# Substitutions in a nanobody against a Clostridia YlbF family regulator

Target, a YlbF family regulator from Clostridia: MDILKMAKQLGEAIADSTEMQELKKAEAMLMLDREAKELYQKYMKAKFKKQKAELLNKNVTSDFREIENRALKNPLLKRLISCQESFNRLIKNVNAVMAFAIEETPLDGGCFKKCHGNCGKCTEGVVNSCDGYTDDKTI

Starting nanobody, numbered sequentially rather than by an antibody scheme: QVQLQESGGGLVQPGGSLRLSCAASGSIALFYFMGWYRQAPGKQRELVAAIFGFSFTMYADSVKGRFTISRDNAKNTVYLQMNSLKPEDTAVYYCTATQFGQSPRYWGQGTQVTVSS

In silico complex, binder last:
């Protein structure tokens, strides 16, 4: 079994997915509309400020809510955001499936996944899944 | 874990050019957002240029027509070509990225760009 061949096949399936095709189409349509592009830039900047504030445990500004409402009323931007969420969900699900399959597969020779306090005792490269699975709405 | 490493900064005369590179290492990923921010002394960090989605680019007004962002997906690298540099472009330039399907935004350590006559 050639892991790299399988990885290529997965990449091709993602490239052929409805989610990727619809996202690319939504991006192309947005690029043709100056007003929608400018609104999207404002939306992206506001989203970054919100994410930064949450990371620093600061209050989220009310400006993001206003900009988000404006973005969702623009048909091109609403479609783009929806397509982005769908593709993010696809990628999130692919990552979860791979992580689950890796963790469920026992290693030959009796080495099993385990976690010590420092998560470093398994010699087969299997580690505790400590990297966190987080919300895919972030940019 | 993803690490971002900037390179290509330095000292340049007004009107000159620099090309910044930002390489992502540590994991294979589809990046939804890759871009450049800069921070001059005493100022807030500001967006310079970004690529997000597959084809959408955006630039700060102050750099439009002078700077060009590009990406090489095979190398997981984003570039910022900076032409017609001005003293007001002097700043630390930071690379940033967000992966599809993941929440965390990654930041590089920064690279100094100084434009001085």
């Amino acid at each position: 079994m050639d892991i790299l061949k399988m990885a290529k096949q997965l990449g091709e399936a993602i490239a052929d997915s409805t989610e990727m095709q619809e996202l690319k189409k939504a991006e192309a349509m947005l690029m043709l509309d100056r007003e929608a592009k400018e609104l999207y830039q404002k939306y992206m900047k506001a989203k970054f400020k919100k994410q930064k504030a949450e990371l620093l445990n600061k209050n989220v500004t009310s400006d993001f809510r206003e900009i988000e409402n404006r973005a969702l009323k623009n048909p091109l931007l609403k479609r783009l955001i929806s397509c982005q969420e769908s593709f993010n969900r696809l990628i999130k699900n692919v990552n979860a499936v791979m992580a689950f399959a890796i963790e469920e597969t026992p290693l030959d020779g009796g080495c099993f996944k385990k976690c010590h306090g420092n998560c470093g005792k398994c010699t087969e490269g299997v580690v505790n899944s400590c990297d966190g699975y987080t919300d895919d709405k972030t940019i | 874990q993803v690490q971002l490493q900037e390179s290509g900064g330095g000292l340049v005369q007004p009107g000159g050019s620099l090309r910044l590179s930002c390489a992502a290492s540590g994991s294979i990923a589809l990046f939804y957002f890759m871009g450049w921010y800069r921070q001059a002394p005493g100022k807030q960090r500001e967006l310079v240029a970004a690529i997000f989605g597959f084809s959408f680019t955006m630039y700060a007004d102050s750099v439009k027509g002078r700077f060009t962002i590009s990406r090489d997906n095979a190398k997981n690298t984003v570039y910022l070509q900076m032409n017609s540099l001005k003293p007001e472009d002097t700043a630390v330039y930071y690379c940033t990225a967000t992966q599809f399907g993941q929440s965390p935004r990654y930041w590089g350590q920064g690279t100094q760009v100084t434009v001085s006559s």

All structures and binding outcomes here are predictions, with no measurements behind them.

## G53P/F100M/S103P

The takeaway for G53P/F100M/S103P is that predicted binding deteriorates sharply. In the starting design, our first baseline, CDR3's Phe100 rests against target Leu23, Phe87 and Ile91. Binder Gly53 only grazes target Glu27, and binder Ser103 has no stable partner. The variant cannot be placed reliably on the target. Losing the aromatic ring or stiffening the loops with prolines could be responsible, but the effects cannot be separated.

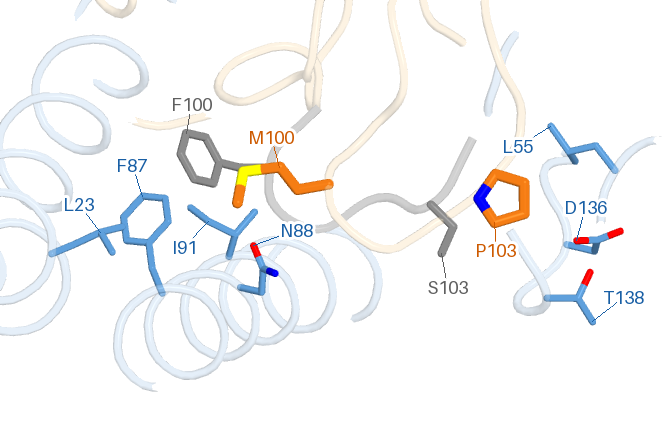
F100M and S103P near target Leu23, Phe87 and Ile91, with old side chains gray, new ones orange and target residues blue. These views use one predicted model apiece and draw its polar contacts as dashes; the text counts only contacts that most of the models share.

## P104G

If P104G is made, the nanobody is expected to bind better, so this variant becomes the baseline. Neither proline nor glycine at this CDR3 position holds a target contact, although binder Phe56 gains packing against target Glu27. A more flexible loop may help, but the local contacts do not explain the gain.

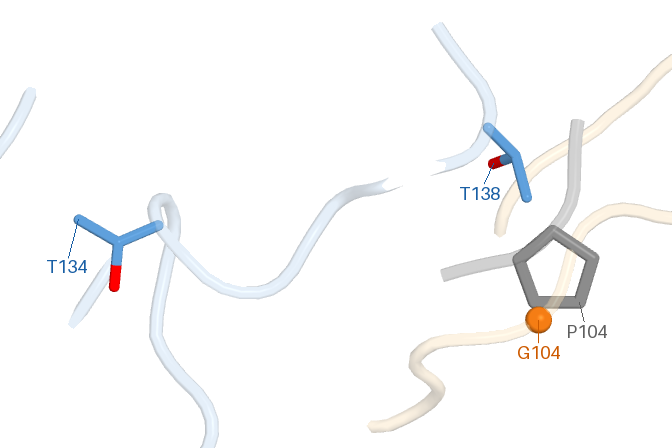
P104G with target Thr134 and Thr138.

## S55P

The model's output for S55P is severely impaired binding. Ser55, in CDR2, hydrogen-bonds to target Glu27 through both backbone and side chain, whereas the variant has no dependable pose. Proline lacks both the amide hydrogen and the hydroxyl, and its ring may also distort the loop.

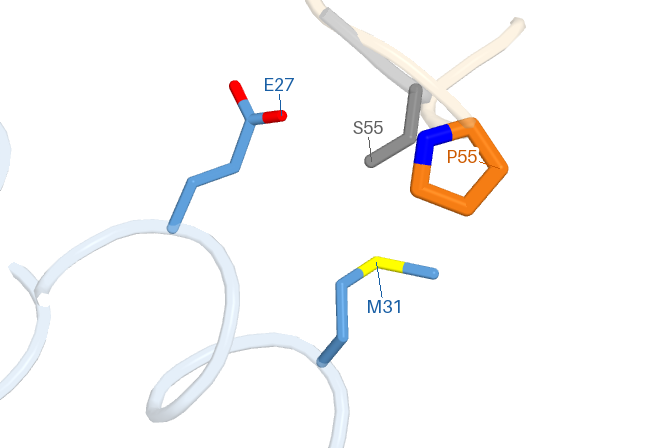
S55P laid onto the baseline pose, beside target Glu27 and Met31.

## F56Y

On evaluation, F56Y is predicted to bind far more weakly than the baseline. CDR2's Phe56 lies among target Glu27, Leu30, Met31, Lys37 and Tyr40. Tyrosine adds only a hydroxyl, yet no convincing complex emerges. This largely nonpolar niche may lack the room or the hydrogen-bond partner for that group.

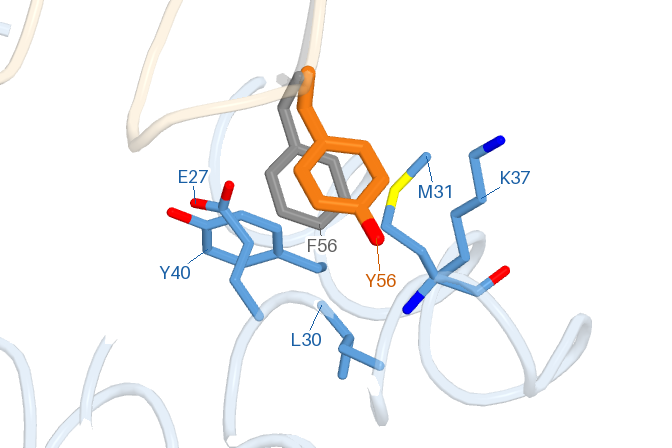
F56Y laid onto the baseline pose, among target Glu27, Leu30, Met31, Lys37 and Tyr40.

## S55G

The model suggests that S55G leaves affinity lower than before. Glycine removes the binder hydroxyl that bonds to target Glu27, and the placement becomes uncertain. Unlike proline, glycine keeps its backbone amide hydrogen, which may explain the smaller penalty.

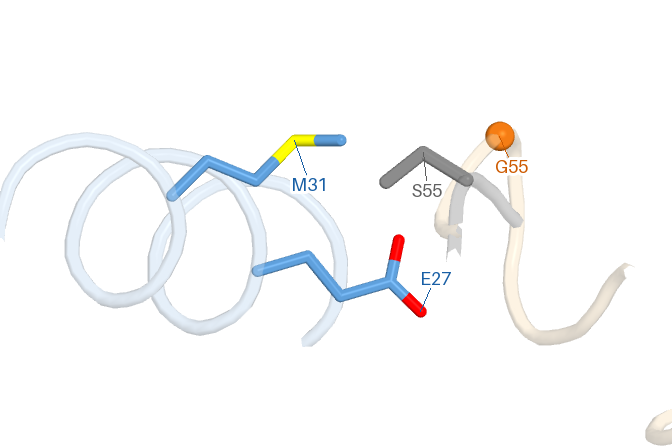
S55G with target Glu27 and Met31.

## G104S

G104S registers as essentially no change in predicted binding, and the baseline keeps Gly104. Neither residue touches the target consistently. Binder Phe56 loses its packing on target Glu27 at no evident cost, so that contact probably does not explain the earlier benefit of P104G.

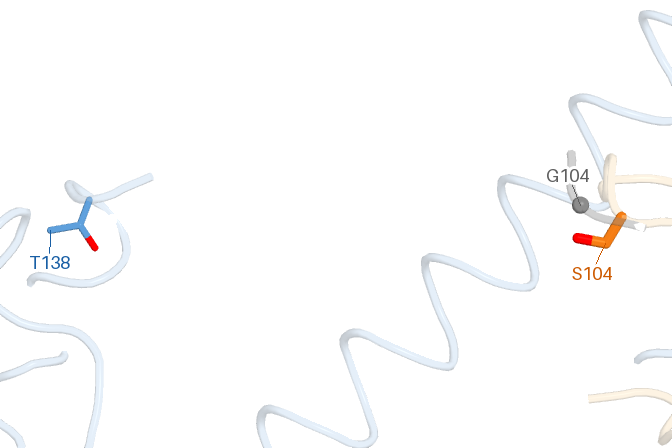
G104S with target Thr138.

## Y32V

For Y32V, the takeaway is that modelled binding deteriorates. CDR1's Tyr32 leans on target Gln84 in the starting design but has no persistent contact in this baseline. Even so, the valine variant finds no reliable pose. The contacts leave this unexplained, though a β-branched residue might alter the loop's shape.

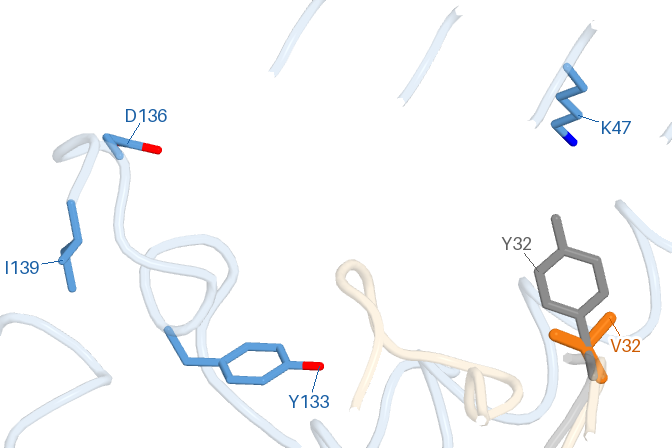
Y32V with target Lys47, Tyr133, Asp136 and Ile139.

## S55N

If S55N is made, the nanobody is expected to bind about equally well, and Ser55 stays. Asparagine retains the backbone hydrogen bond to target Glu27 and trades the side-chain bond for packing on target Met31. Binder Arg105 also gains a hydrogen bond to target Gln51. Taken with the proline and glycine results, this suggests that a small polar side chain suits the position.

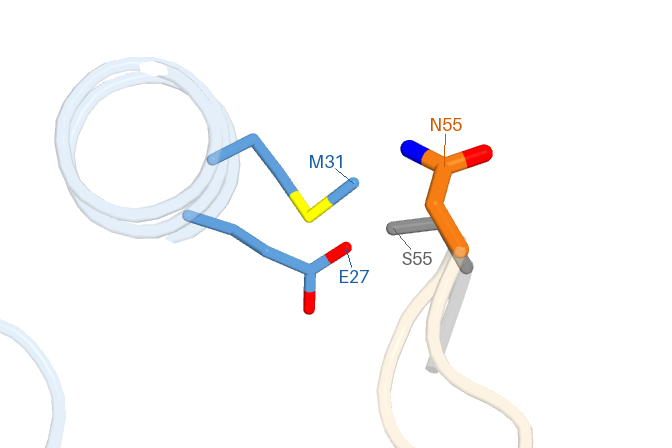
S55N with target Glu27 and Met31.

## F52D

For F52D, the model returns improved binding, and the substitution joins P104G in the baseline. CDR2's Phe52 sits against target Tyr40 and Met44. Aspartate gives up that packing and lies near the like charge of target Glu27, which loses its hydrogen bonds to binder Phe54 and Ser55.

In exchange, binder Tyr32 packs against and hydrogen-bonds to target Gln84, and binder Phe33 reaches target Met44. Removing a bulky ring may let CDR1 settle closer, outweighing changes that look unfavorable locally.

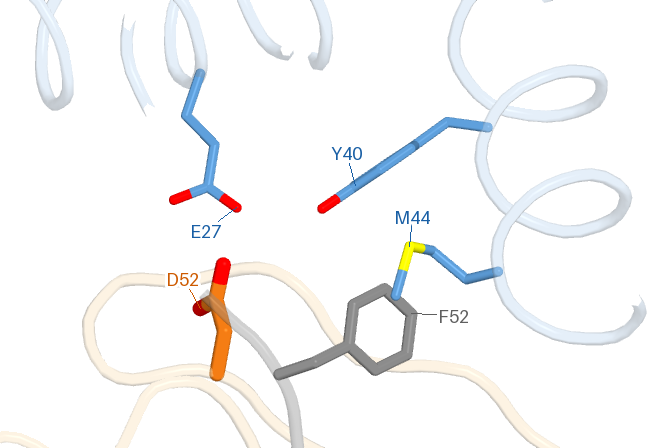
F52D with target Glu27, Tyr40 and Met44.

## M58F

When evaluated, M58F is predicted to bind much more weakly than the baseline. CDR2's Met58 now nestles against target Met44 and Phe48, and with phenylalanine there the model cannot settle on a pose. Both side chains are hydrophobic, so shape is the likelier problem: methionine can bend along a helix surface where a rigid ring may not fit.

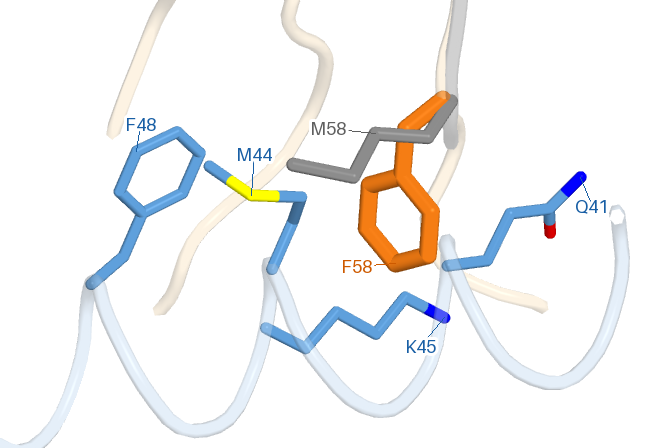
M58F laid onto the baseline pose, beside target Gln41, Met44, Lys45 and Phe48.

## Y32K/F33M/S103D

The model suggests that Y32K/F33M/S103D leaves affinity higher than before, and all three are carried forward. In CDR3, Asp103 forms a salt bridge with target Lys92, where serine had no regular partner. Framework Tyr37 also gains packing on target Phe48.

CDR1, meanwhile, gives up contacts. Lys32 loses tyrosine's hold on target Gln84 and sits near the like charge of target Lys47. Binder Met33 only brushes target Met44, whereas phenylalanine covered both that residue and target Phe48. The salt bridge is a plausible contributor, but no variant isolates it.

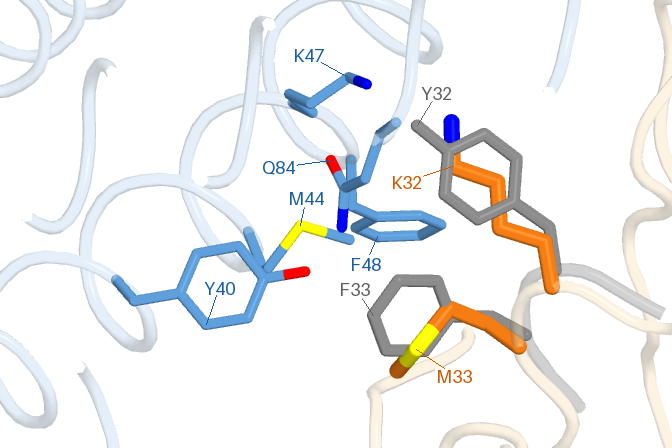
F33M and Y32K with target Met44, Lys47, Phe48 and Gln84.

## L30E

L30E goes down as a large predicted regression from the baseline. The binder's Leu30, in CDR1, lies against target Phe87 and Ile91, and the glutamate variant has no trustworthy placement. Pressing a carboxylate onto this hydrophobic patch probably strips away its water without offering a compensating partner.

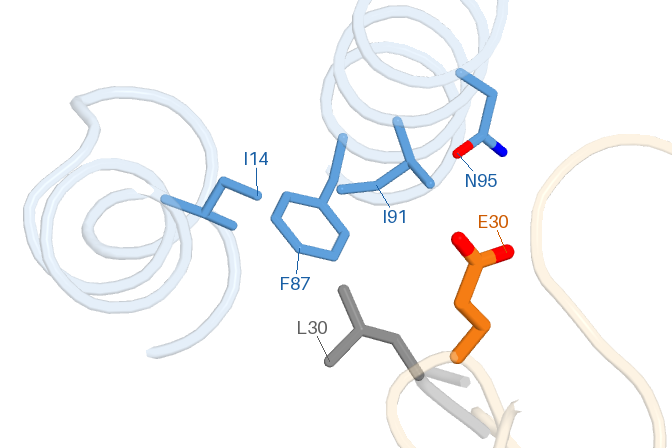
L30E laid onto the baseline pose, near target Ile14, Phe87, Ile91 and Asn95.

## F56L/M58E/Y59D

The takeaway for F56L/M58E/Y59D is a steep fall in computed binding. The pose shifts with these CDR2 substitutions. Leu56 keeps contact with target Met31 and Tyr40 but loses phenylalanine's packing on target Gln41 and its backbone hydrogen bond to target Glu27. Binder Glu58 still touches target Gln41 and Lys45, forming a salt bridge with the latter, but loses target Met44.

Binder Asp59 lacks even tyrosine's faint contact with target Lys45. Elsewhere, binder Met33 gains target Phe48, while framework Gln44 loses its hydrogen bond to target Lys52. Reduced hydrophobic packing may outweigh the new salt bridge, though no single substitution can be blamed.

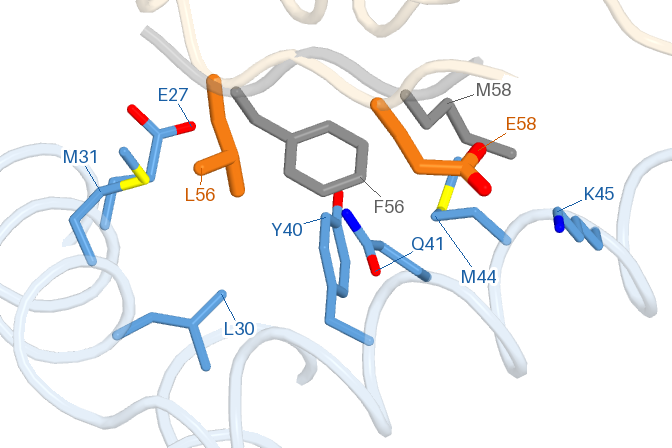
F56L and M58E with target Met31, Tyr40, Gln41, Met44 and Lys45.

## F54M

If F54M is made, the nanobody is expected to bind better, and this variant becomes the baseline. CDR2's Phe54 contacts target Met20, Leu23, Lys24 and Glu27. In a shifted pose, methionine keeps Glu27 and reaches target Leu30, Met31, Tyr40 and Leu80.

Framework Tyr37 leaves target Phe48 to hydrogen-bond with Gln51 and rest on Leu55 of the target. Target Lys52 exchanges its hydrogen bond with binder Gln44 for a salt bridge with binder Glu46, and binder Asp52 is no longer close to target Glu27. The flexible side chain may allow the whole nanobody to seat more favorably.

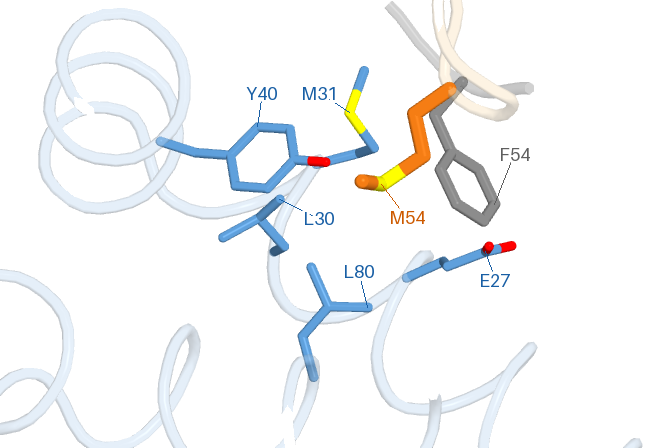
F54M with the old binder laid onto the new pose, among target Glu27, Leu30, Met31, Tyr40 and Leu80.

## Q102M/D103N/R105L

The model's output for Q102M/D103N/R105L is essentially unaltered binding, so the baseline stands. In CDR3, residue 102 skims target Asn88 and Asn95 either way. Residue 105 moves its glancing contacts from target Gln51 and Ile139 to target Gly132, Tyr133 and Thr134.

Binder Asn103 loses the salt bridge to target Lys92 and merely grazes target Asp136, while binder Leu30 loses target Ile91. The bridge therefore seems dispensable here, unless the other substitutions compensate.

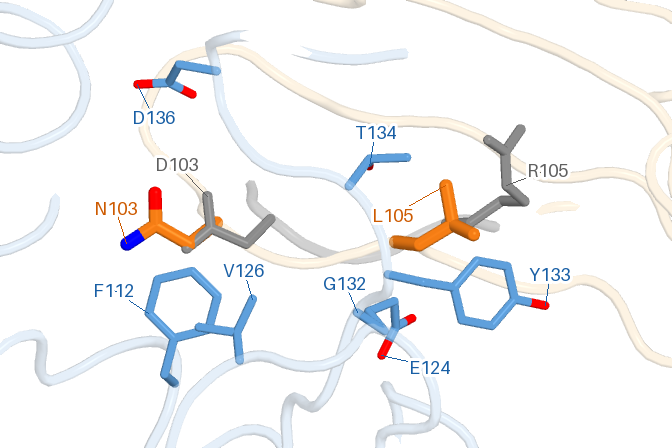
R105L and D103N with target Gly132, Tyr133, Thr134 and Asp136.

## M58R

On evaluation, M58R is predicted to bind far more weakly than the baseline. Binder Met58 fits against target Met44, Lys45 and Phe48, whereas the arginine variant yields no credible pose. Arginine would bring extra bulk and a positive charge to a hydrophobic surface beside a lysine. Together with the other substitutions here, this suggests a preference for a flexible, uncharged side chain.

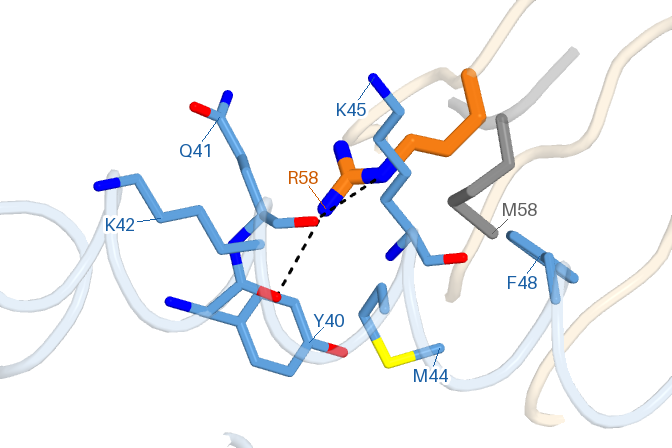
M58R with target Gln41, Met44, Lys45 and Phe48.

## What this target wants from a binder

The best design carries Y32K/F33M/F52D/F54M/S103D/P104G and is predicted to bind far better than the starting nanobody.

Its sequence is: QVQLQESGGGLVQPGGSLRLSCAASGSIALFKMMGWYRQAPGKQRELVAAIDGMSFTMYADSVKGRFTISRDNAKNTVYLQMNSLKPEDTAVYYCTATQFGQDGRYWGQGTQVTVSS

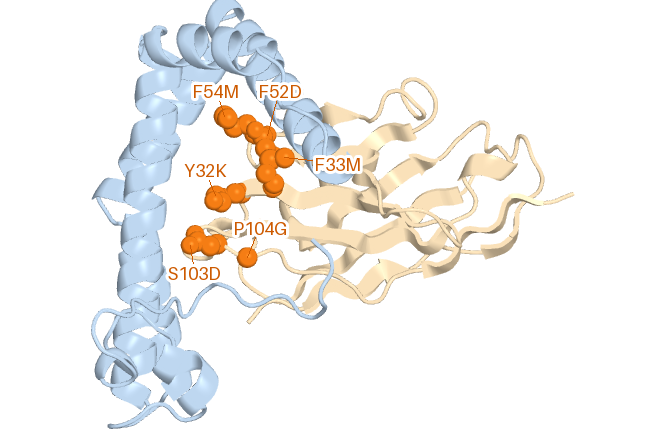
The whole final complex, with the target pale blue, the binder pale orange and side chains that differ from the start as orange spheres.

The predictions favor closely fitted hydrophobic side chains against the target's helices, especially from CDR2. They prefer flexible methionine at binder position 54, against target Leu30, Met31, Tyr40 and Leu80, and at position 58, against target Met44, Lys45 and Phe48. Between them, they favor phenylalanine at 56, beside target Met31 and Tyr40. Binder Leu30 and Phe100 cover a second patch around target Phe87, although Phe100 is never changed alone.

Polar contacts surround this packing. At binder position 52, aspartate is preferred to phenylalanine and ends up hydrogen-bonded to target Tyr40, while serine or asparagine suits position 55. Framework Tyr37 and Glu46 engage target Gln51 and Lys52, and the backbones of binder Thr57 and Gly101 bond to target Gln41 and Asn88. CDR3 positions 102 to 105 appear more tolerant, with glycine or serine preferred to proline at 104.

In the binder, the predictions argue against glutamate at 30, valine at 32, proline or glycine at 55, tyrosine at 56, and a ring or a charge at 58.